# Minibinder designs against a GNAT family N-acetyltransferase

The target is a GNAT family N-acetyltransferase from Cytophagales.

Target sequence: MKILFETERIQLREMCEEDWTNVFQMNTSPEVMRLIGDGKIKTETEERTGFTRILQNYHTGTGLGIWAVVERNNNLFIGAAGITPLAETNEFQIGYRLQEHYWGQGYATEIAKGLVEYSFVQLHLDRITATTNRNNYASIRVLEKAGFRLEKTIMSANWPMNYFVLTKH

Starting minibinder sequence: MKKIKIELTEEESVEAMEIVLDQLLYYVEKYGDEDPTAKILRSIFLKLKEAQGFSYLVNVKFFKEFKKDYGWV

This is the structural model for those sequences.
């Protein structure tokens, strides 16, 4: 099991089969999903297929992907985060999801800042992006705190999204 | 030990990445991540990725299906 990075309170680590129940519960929570894309909840089969691909991806060695976010003190699963290709582009986006219980505690900002550092230092990227639903004001603030600037609106899977950019100096 | 240099078009490199990745994932599933053949395949895949950079990964089927709707936040 490989650790991507740690912050003061959290660790991003590779997912394992034991994370499935937590990932599935998070990804089928209406409160979590209403702020992500069009808000639709996938079937269990669709979520399982995606979970399998996340695990397979760790073997590619690219350093891209989706990781479990855990609280360092108790190793409890609190969410998922990563850096993945931005569809239909040659760009890469960071992202995160947190179980509702962990909202409003600054975890998202720690995640975003950690992913920025990982992207620039470990992946040697010069430019990264992030997208949010236009009504996801909490995540807009998180991205601004992490240094991203809103650049435009784009269409992602026929759904309008804010498009944020951060360039390495 | 002996290094071989070749020139590939972008299309040739993407196709090579497709084939090598499919075989890498097969060997990992069947024989494990530390299998000698899996290690060689991963090395080849990463060299092809380095030659093209991260941006061309979106043209590889596995990463296309890595869901553009892994919408975050």
């Amino acid at each position: 099991m490989k650790i991507l990075f740690e912050t003061e309170r959290i660790q991003l680590r590779e997912m394992c089969e034991e994370d499935w129940t937590n990932v599935f519960q998070m990804n089928t929570s209406p409160e979590v999903m209403r702020l992500i894309g069009d808000g639709k909840i996938k079937t269990e089969t669709e979520e399982r297929t995606g979970f399998t691909r996340i695990l397979q991806n760790y073997h590619t060695g690219t350093g891209l992907g989706i990781w479990a976010v855990v609280e360092r003190n108790n190793n409890l699963f609190i969410g998922a985060a990563g850096i993945t290709p931005l569809a239909e582009t040659n760009e890469f986006q960071i992202g995160y999801r947190l179980q509702e219980h962990y909202w409003g505690q600054g975890y998202a900002t720690e995640i975003a800042k950690g992913l920025v550092e990982y992207s620039f230092v470990q992946l040697h990227l010069d430019r990264i992006t992030a997208t949010t639903n236009r009504n996801n004001y909490a995540s807009i603030r998180v991205l601004e705190k992490a240094g991203f600037r809103l650049e435009k609106t784009i269409m992602s899977a026929n759904w309008p999204m804010n498009y944020f950019v951060l360039t390495k100096h | 030990m002996k290094k071989i240099k070749i020139e590939l078009t972008e299309e040739e490199s993407v196709e090579a990445m497709e084939i090598v990745l499919d075989q890498l994932l097969y060997y990992v599933e069947k024989y494990g991540d530390e299998d000698p053949t899996a290690k060689i395949l991963r090395s080849i895949f990463l060299k092809l990725k380095e030659a093209q950079g991260f941006s061309y990964l979106v043209n590889v089927k596995f990463f296309k299906e890595f869901k553009k709707d892994y919408g975050w936040v």

All structures and outcomes are computed rather than measured, with each effect drawn from a comparison of predicted complexes.

## Helix 3 and the loop before it

Design 1, L57Y+F66S, is expected to weaken the complex relative to the starting binder. Binder L57 only grazes target T62 and L64, while binder F66, in helix 3, lies against target R53, I54 and N57. Serine is too small to cover that surface, which may explain the loss, but the variant has no reliable pose to check. Neither swap is kept.

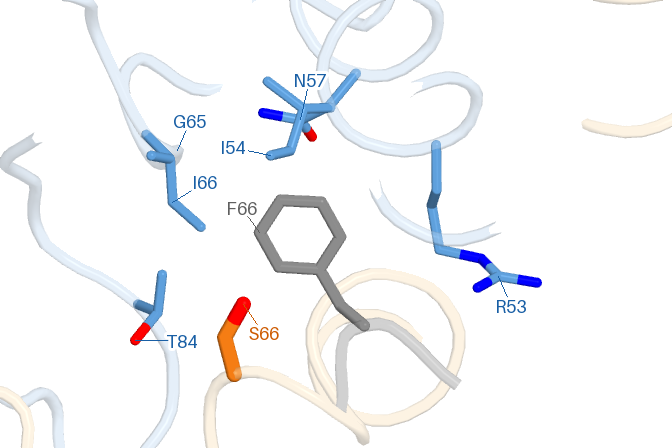
F66S near target R53, I54 and N57, with the variant laid onto the earlier pose, the old side chain gray, the new one orange and target residues blue. Only one of the repeated predictions is pictured each time, with dashes for its possible hydrogen bonds; the text counts only contacts that most of the models share.

In design 2, V58A+Y70F, the predicted effect on binding is favorable. Shortening binder loop residue 58 reduces its packing on target P85 to a light touch. Binder residue 70 loses its hydrogen bond to the target G50 backbone but sits against target G50, I54 and I66, a nonpolar patch that plausibly suits phenylalanine. The backbones of binder K68 and D69 also gain hydrogen bonds to target K42. Both swaps enter the best design so far.

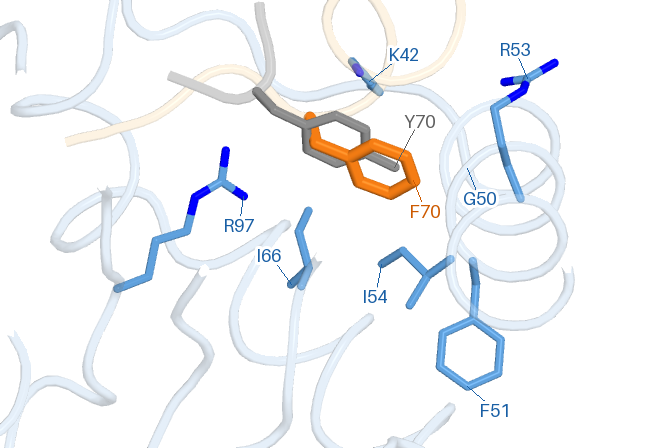
Y70F among target K42, G50, I54 and I66.

## Helices 1 and 2 alongside helix 3 and the loop

Against the best design so far, design 3, R42Y+L57A, is predicted to be a much poorer binder. Binder R42, in helix 2, hydrogen-bonds to the target H59 backbone and contacts target T60, while binder L57 now rests on target T62 and L64. Tyrosine may not reproduce arginine's bond, and alanine offers less nonpolar surface. The variant cannot be placed with confidence, and both swaps are dropped.

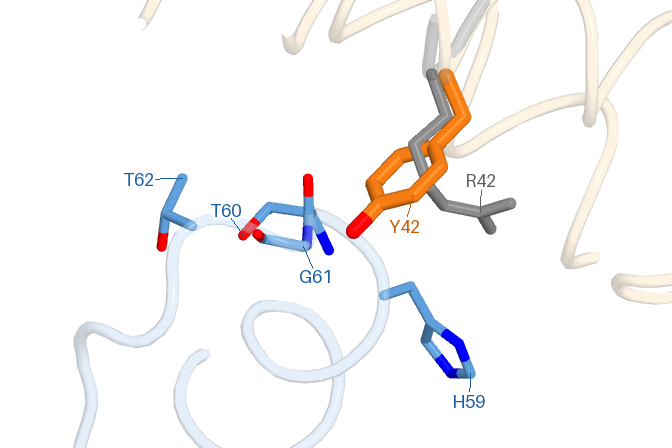
R42Y near target H59 and T60, with the variant laid onto the earlier pose.

The computed binding call for design 4, F45R+F66Y, is a large loss. Binder F45, in helix 2, contacts target T62, and binder F66 now reaches target G65, I66 and T84 as well as R53, I54 and N57. A charge at the first site or a hydroxyl at the second could be costly to bury, although no dependable pose emerges to show either. The pair is discarded.

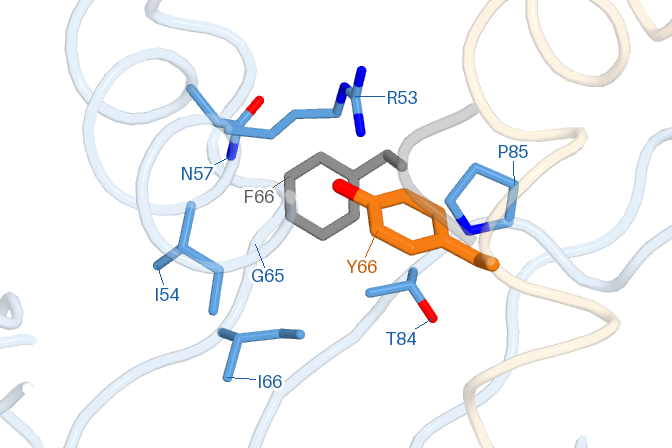
F66Y near target R53, I54, N57 and T84, with the variant laid onto the earlier pose.

Design 5, L25Q+F70Y, is expected to weaken the complex greatly and is not kept. Binder L25, in helix 1, leans on target Q56, and binder F70 on target G50, I54 and I66. Both swaps add polar groups to nonpolar side chains at the interface, and the new pose is uncertain. Tyrosine is the starting residue at position 70, so the size of the drop may owe much to L25Q.

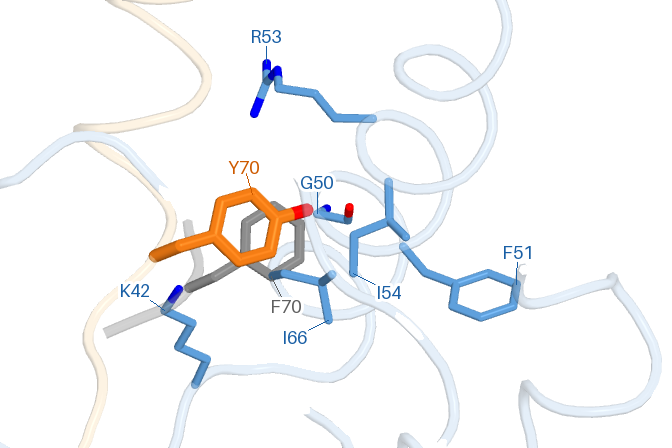
F70Y beside target G50, I54 and I66.

## Helix 3 against the target helix and strands

For design 6, F66N+K67M, the predicted effect is unfavorable. Binder N66 hydrogen-bonds to target R53 but gives up the rest of the phenylalanine's footprint. Binder residue 67 moves from target A87 to target N57, T84 and P85, and the binder K68 backbone loses its bond to target K42. The new polar contact apparently does not repay what is lost, and neither swap is retained.

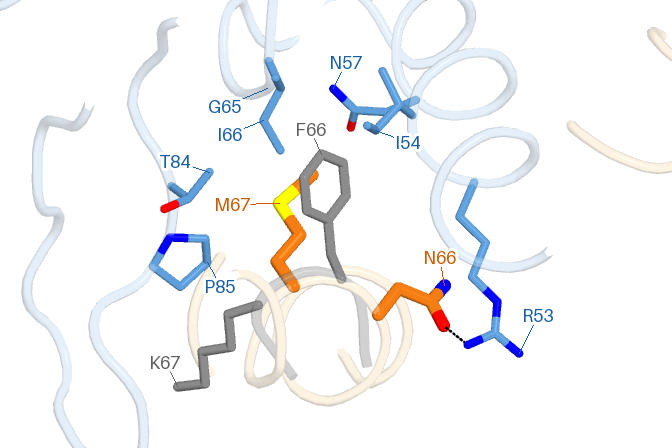
F66N+K67M with target R53, N57, T84 and P85.

Design 7, F66I+F70Y, is predicted to bind less well than the best design so far. Binder I66 keeps target R53, N57 and T84 but no longer reaches target I54, G65 or I66. Binder Y70 leaves target G50, hydrogen-bonds to target N27 and contacts target R97, which binder W72 releases. Binder D69 gains a salt bridge to target K42, yet the added polar contacts bring no net benefit. The pair is dropped.

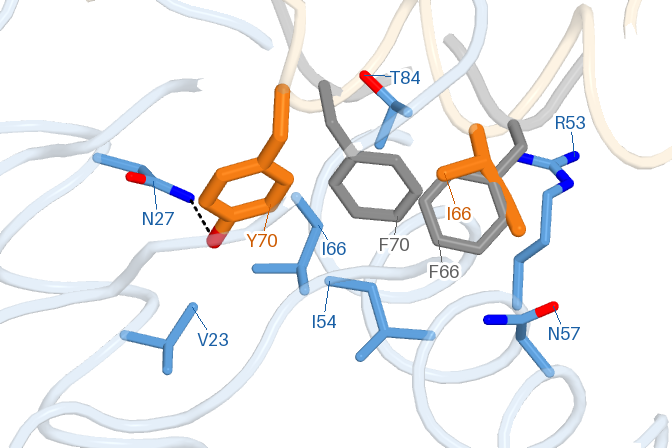
F66I+F70Y with target N27, R53, I54, N57 and I66.

## Helix 1 and the loop before helix 3

The computed call for design 8, L24N+L57I, is a large loss in binding. Binder L24 only brushes target H59 and T60, while binder L57 lies on target T62 and L64. The variant has no trustworthy pose, and the old contacts do not readily explain so large an effect. Asparagine may destabilize helix 1, or isoleucine's branching may fit poorly. Both leucines stay.

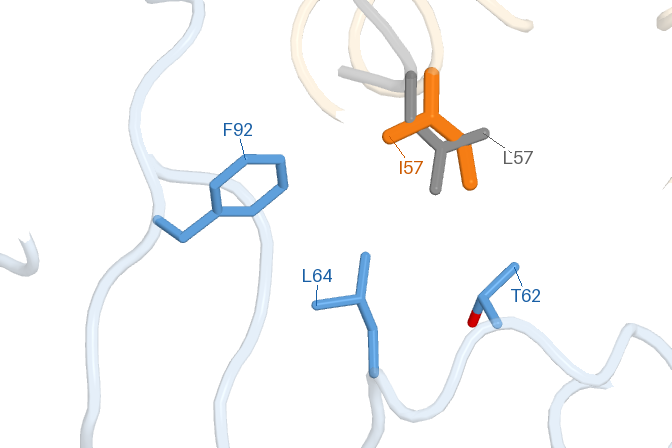
L57I beside target T62, L64 and F92.

## Helix 3 and its neighboring loop

Design 9, F63Y+K67Q, is expected to strengthen the complex. Binder F63 packs against target T60 and P85; tyrosine retains the P85 contact and hydrogen-bonds to target N57 and T60. Binder Q67 extends lysine's contact with target A87 to L86 and bonds to the A87 backbone. Both new polar groups thus find partners while packing is preserved, a likely source of the gain. Both swaps join the best design so far.

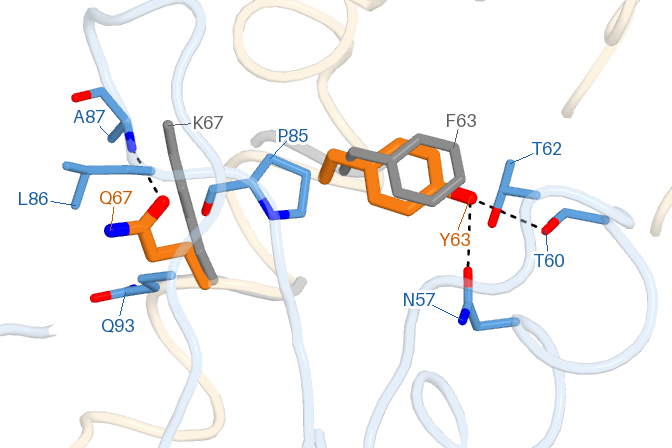
F63Y+K67Q with target N57, T60, P85, L86 and A87.

In design 10, F66H+F70H, the predicted effect on binding is strongly unfavorable. Binder H66 retains only target R53 and I66. Binder residue 70, by now seated on target I66, A80 and R97, leaves them for target A157, and binder D69 loses a salt bridge to target R53. Histidine's smaller, more polar ring seems a poor substitute in this region, and the pair is rejected.

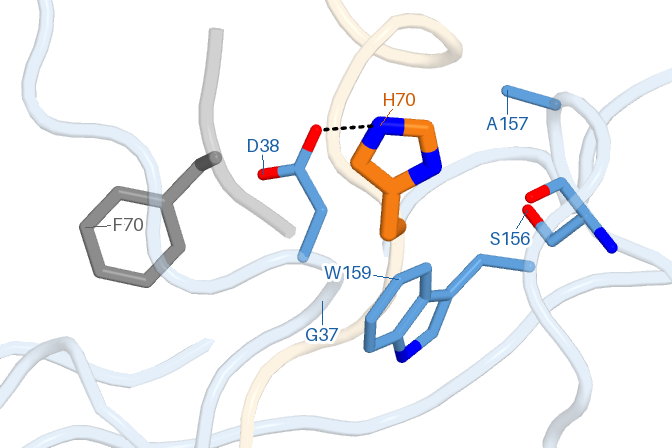
F70H near target S156, A157 and W159, with the old binder laid onto the new pose.

Against the best design so far, design 11, F54R+F66M, is predicted to be a better binder. Binder loop residue 54 trades target L64, F92 and L125 for target N90. Binder M66 covers target R53, N57 and T84, a smaller footprint than phenylalanine's, while binder F45 gains target T60 and binder A58 gains target A87.

These contacts do not explain the improvement, since isoleucine touches the same target residues in design 7. Methionine's flexibility may help, or F54R may be responsible. Both swaps are carried forward.

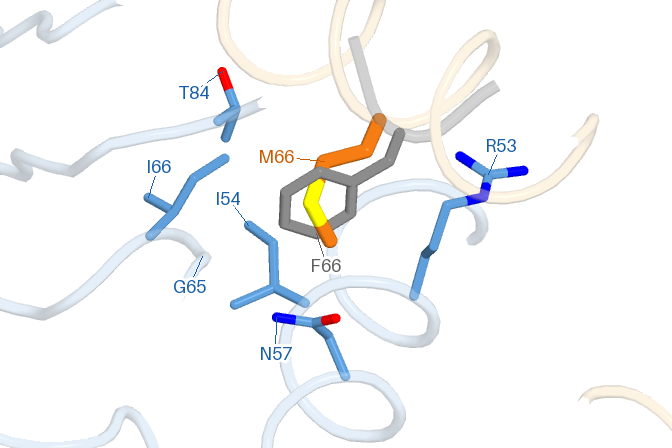
F66M with target R53, N57 and T84.

## Helix 1 and the C-terminal tail

The computed binding call for design 12, L24S+L25T, is a large loss. Binder L24 makes only glancing contact with target H59 and T60, and binder L25 rests on target Q56; the variant has no well-defined pose. As in designs 5 and 8, a polar replacement here accompanies a steep drop, suggesting that these leucines support the helix or its placement. Neither swap is kept.

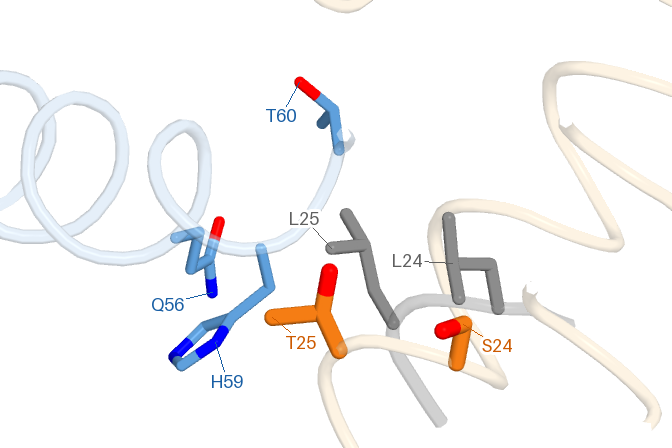
L24S+L25T near target Q56, H59 and T60.

Design 13, S13A+V73I, is expected to leave the complex about as strong as before. Binder residue 13, in helix 1, has no lasting target contact as serine or alanine. At the binder's C-terminus, isoleucine keeps valine's contacts with target Y96 and T132 but loses target G95. The extra carbon seems tolerated without benefit, and the best design so far stands.

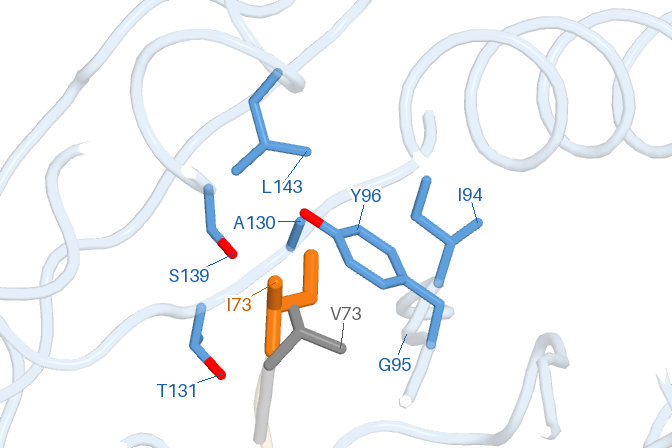
V73I near target G95, Y96 and T131.

For design 14, G71S+V73I, the predicted effect is essentially neutral. Binder G71 skims target I36 and R97, whereas the S71 backbone hydrogen-bonds to R97. Binder I73 again leaves target G95, but now also reaches target S139 and L143 and forms a main-chain hydrogen bond with target N133. The added contacts yield no clear advantage, and the swaps are not adopted.

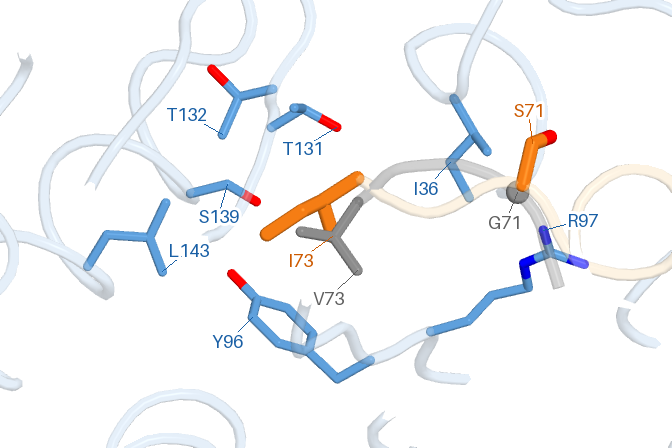
G71S+V73I with target Y96, R97, T132, S139 and L143.

## The contacts around target residues 53 to 62

Design 15, V28L+E65Y, is predicted to bind far more weakly than the best design so far and is dropped. Binder residue 28 still contacts target H59, and binder residue 65 still contacts target R53. However, binder L25 loses target Q56, binder F45 loses target T60 and binder A58 loses target A87. The bulkier side chains may shift the binder, and tyrosine also removes a negative charge beside the target arginine.

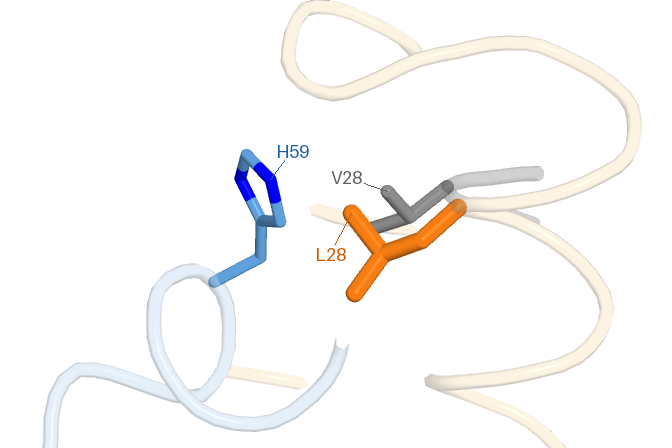
V28L beside target H59.

The computed call for design 16, A58P+F62H, is a loss in binding. Binder residue 58 moves from target A87 to target P85 and L86. Binder H62, in helix 3, keeps phenylalanine's contacts with target R53 and N57 and hydrogen-bonds to N57, but loses target Q56. Reduced nonpolar coverage or a loop stiffened by proline may outweigh the new bond. Neither swap is retained.

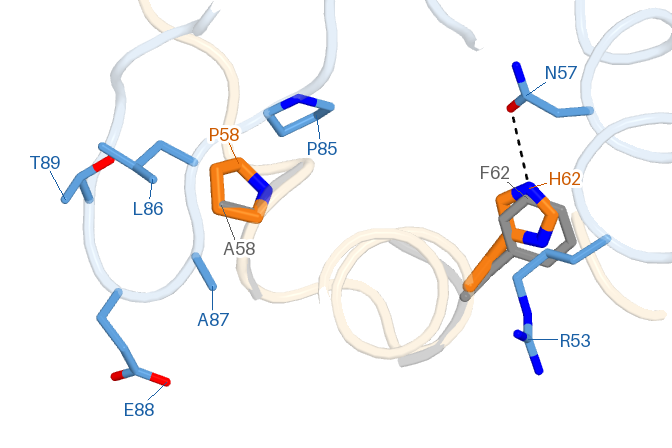
A58P+F62H with target R53, N57, P85, L86 and A87.

Design 17, K49Q+Y63A, is expected to weaken the complex greatly and is not kept. Binder residue 49, in helix 2, contacts target T62 as either lysine or glutamine. Binder A63 has no persistent target contact, forfeiting tyrosine's hydrogen bonds to target N57 and T60 and its packing on target P85. Binder M66 also loses target T84. The missing tyrosine is the likelier cause, though it is not tested alone.

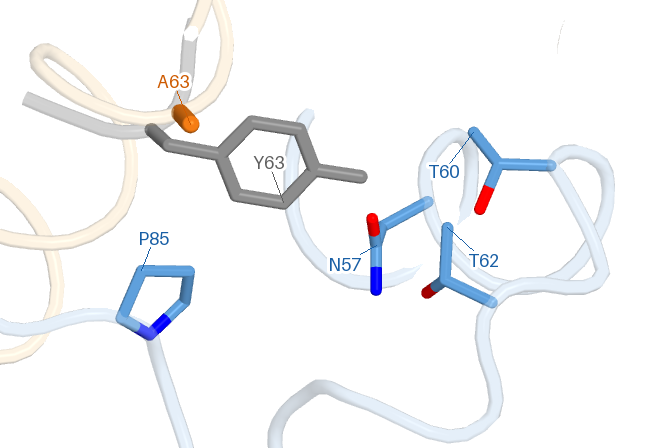
Y63A with target N57, T60 and P85.

## The overall interface

The best design overall is design 11, which carries F54R+V58A+F63Y+F66M+K67Q+Y70F. It is predicted to bind far better than the starting binder, and its interface is modelled with confidence.

Final sequence: MKKIKIELTEEESVEAMEIVLDQLLYYVEKYGDEDPTAKILRSIFLKLKEAQGRSYLANVKFYKEMQKDFGWV

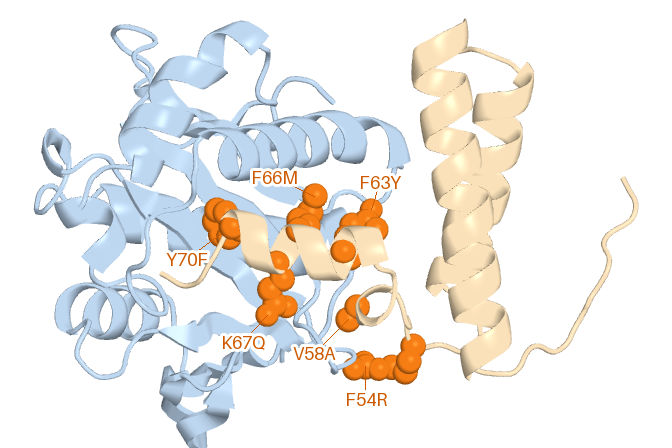
The whole final complex, with the target pale blue, the binder pale orange and side chains that differ from the start as orange spheres.

Because the swaps come in pairs, preferences at single positions are inferences. The predictions favor an interface built on binder helix 3, with F62 covering target R53, Q56 and N57, and a flexible, nonpolar M66 against target R53, N57 and T84. Binder position 70 appears to suit phenylalanine, which finally sits on target I66, A80, A81, G95 and Y96. Favored polar groups combine bonding with packing: binder Y63 at target N57 and T60, and binder Q67 at the target A87 backbone. Acidic binder residues at 65 and 69 complement target R53.

Around this center, the predictions favor keeping binder L24, L25 and V28 near target Q56 and H59, binder R42 at the target H59 backbone, and binder F45 on target T60 and T62. In the binder loop, they favor L57 and a small A58, and accommodate R54. The tail rests on the target strands through binder W72, which is never varied, and either valine or isoleucine at 73.

The predictions disfavor polar replacements at binder 24, 25, 66 and 70, histidine at 62, and removal of the ring at 63. They give no reason to trade broad nonpolar packing for an extra hydrogen bond.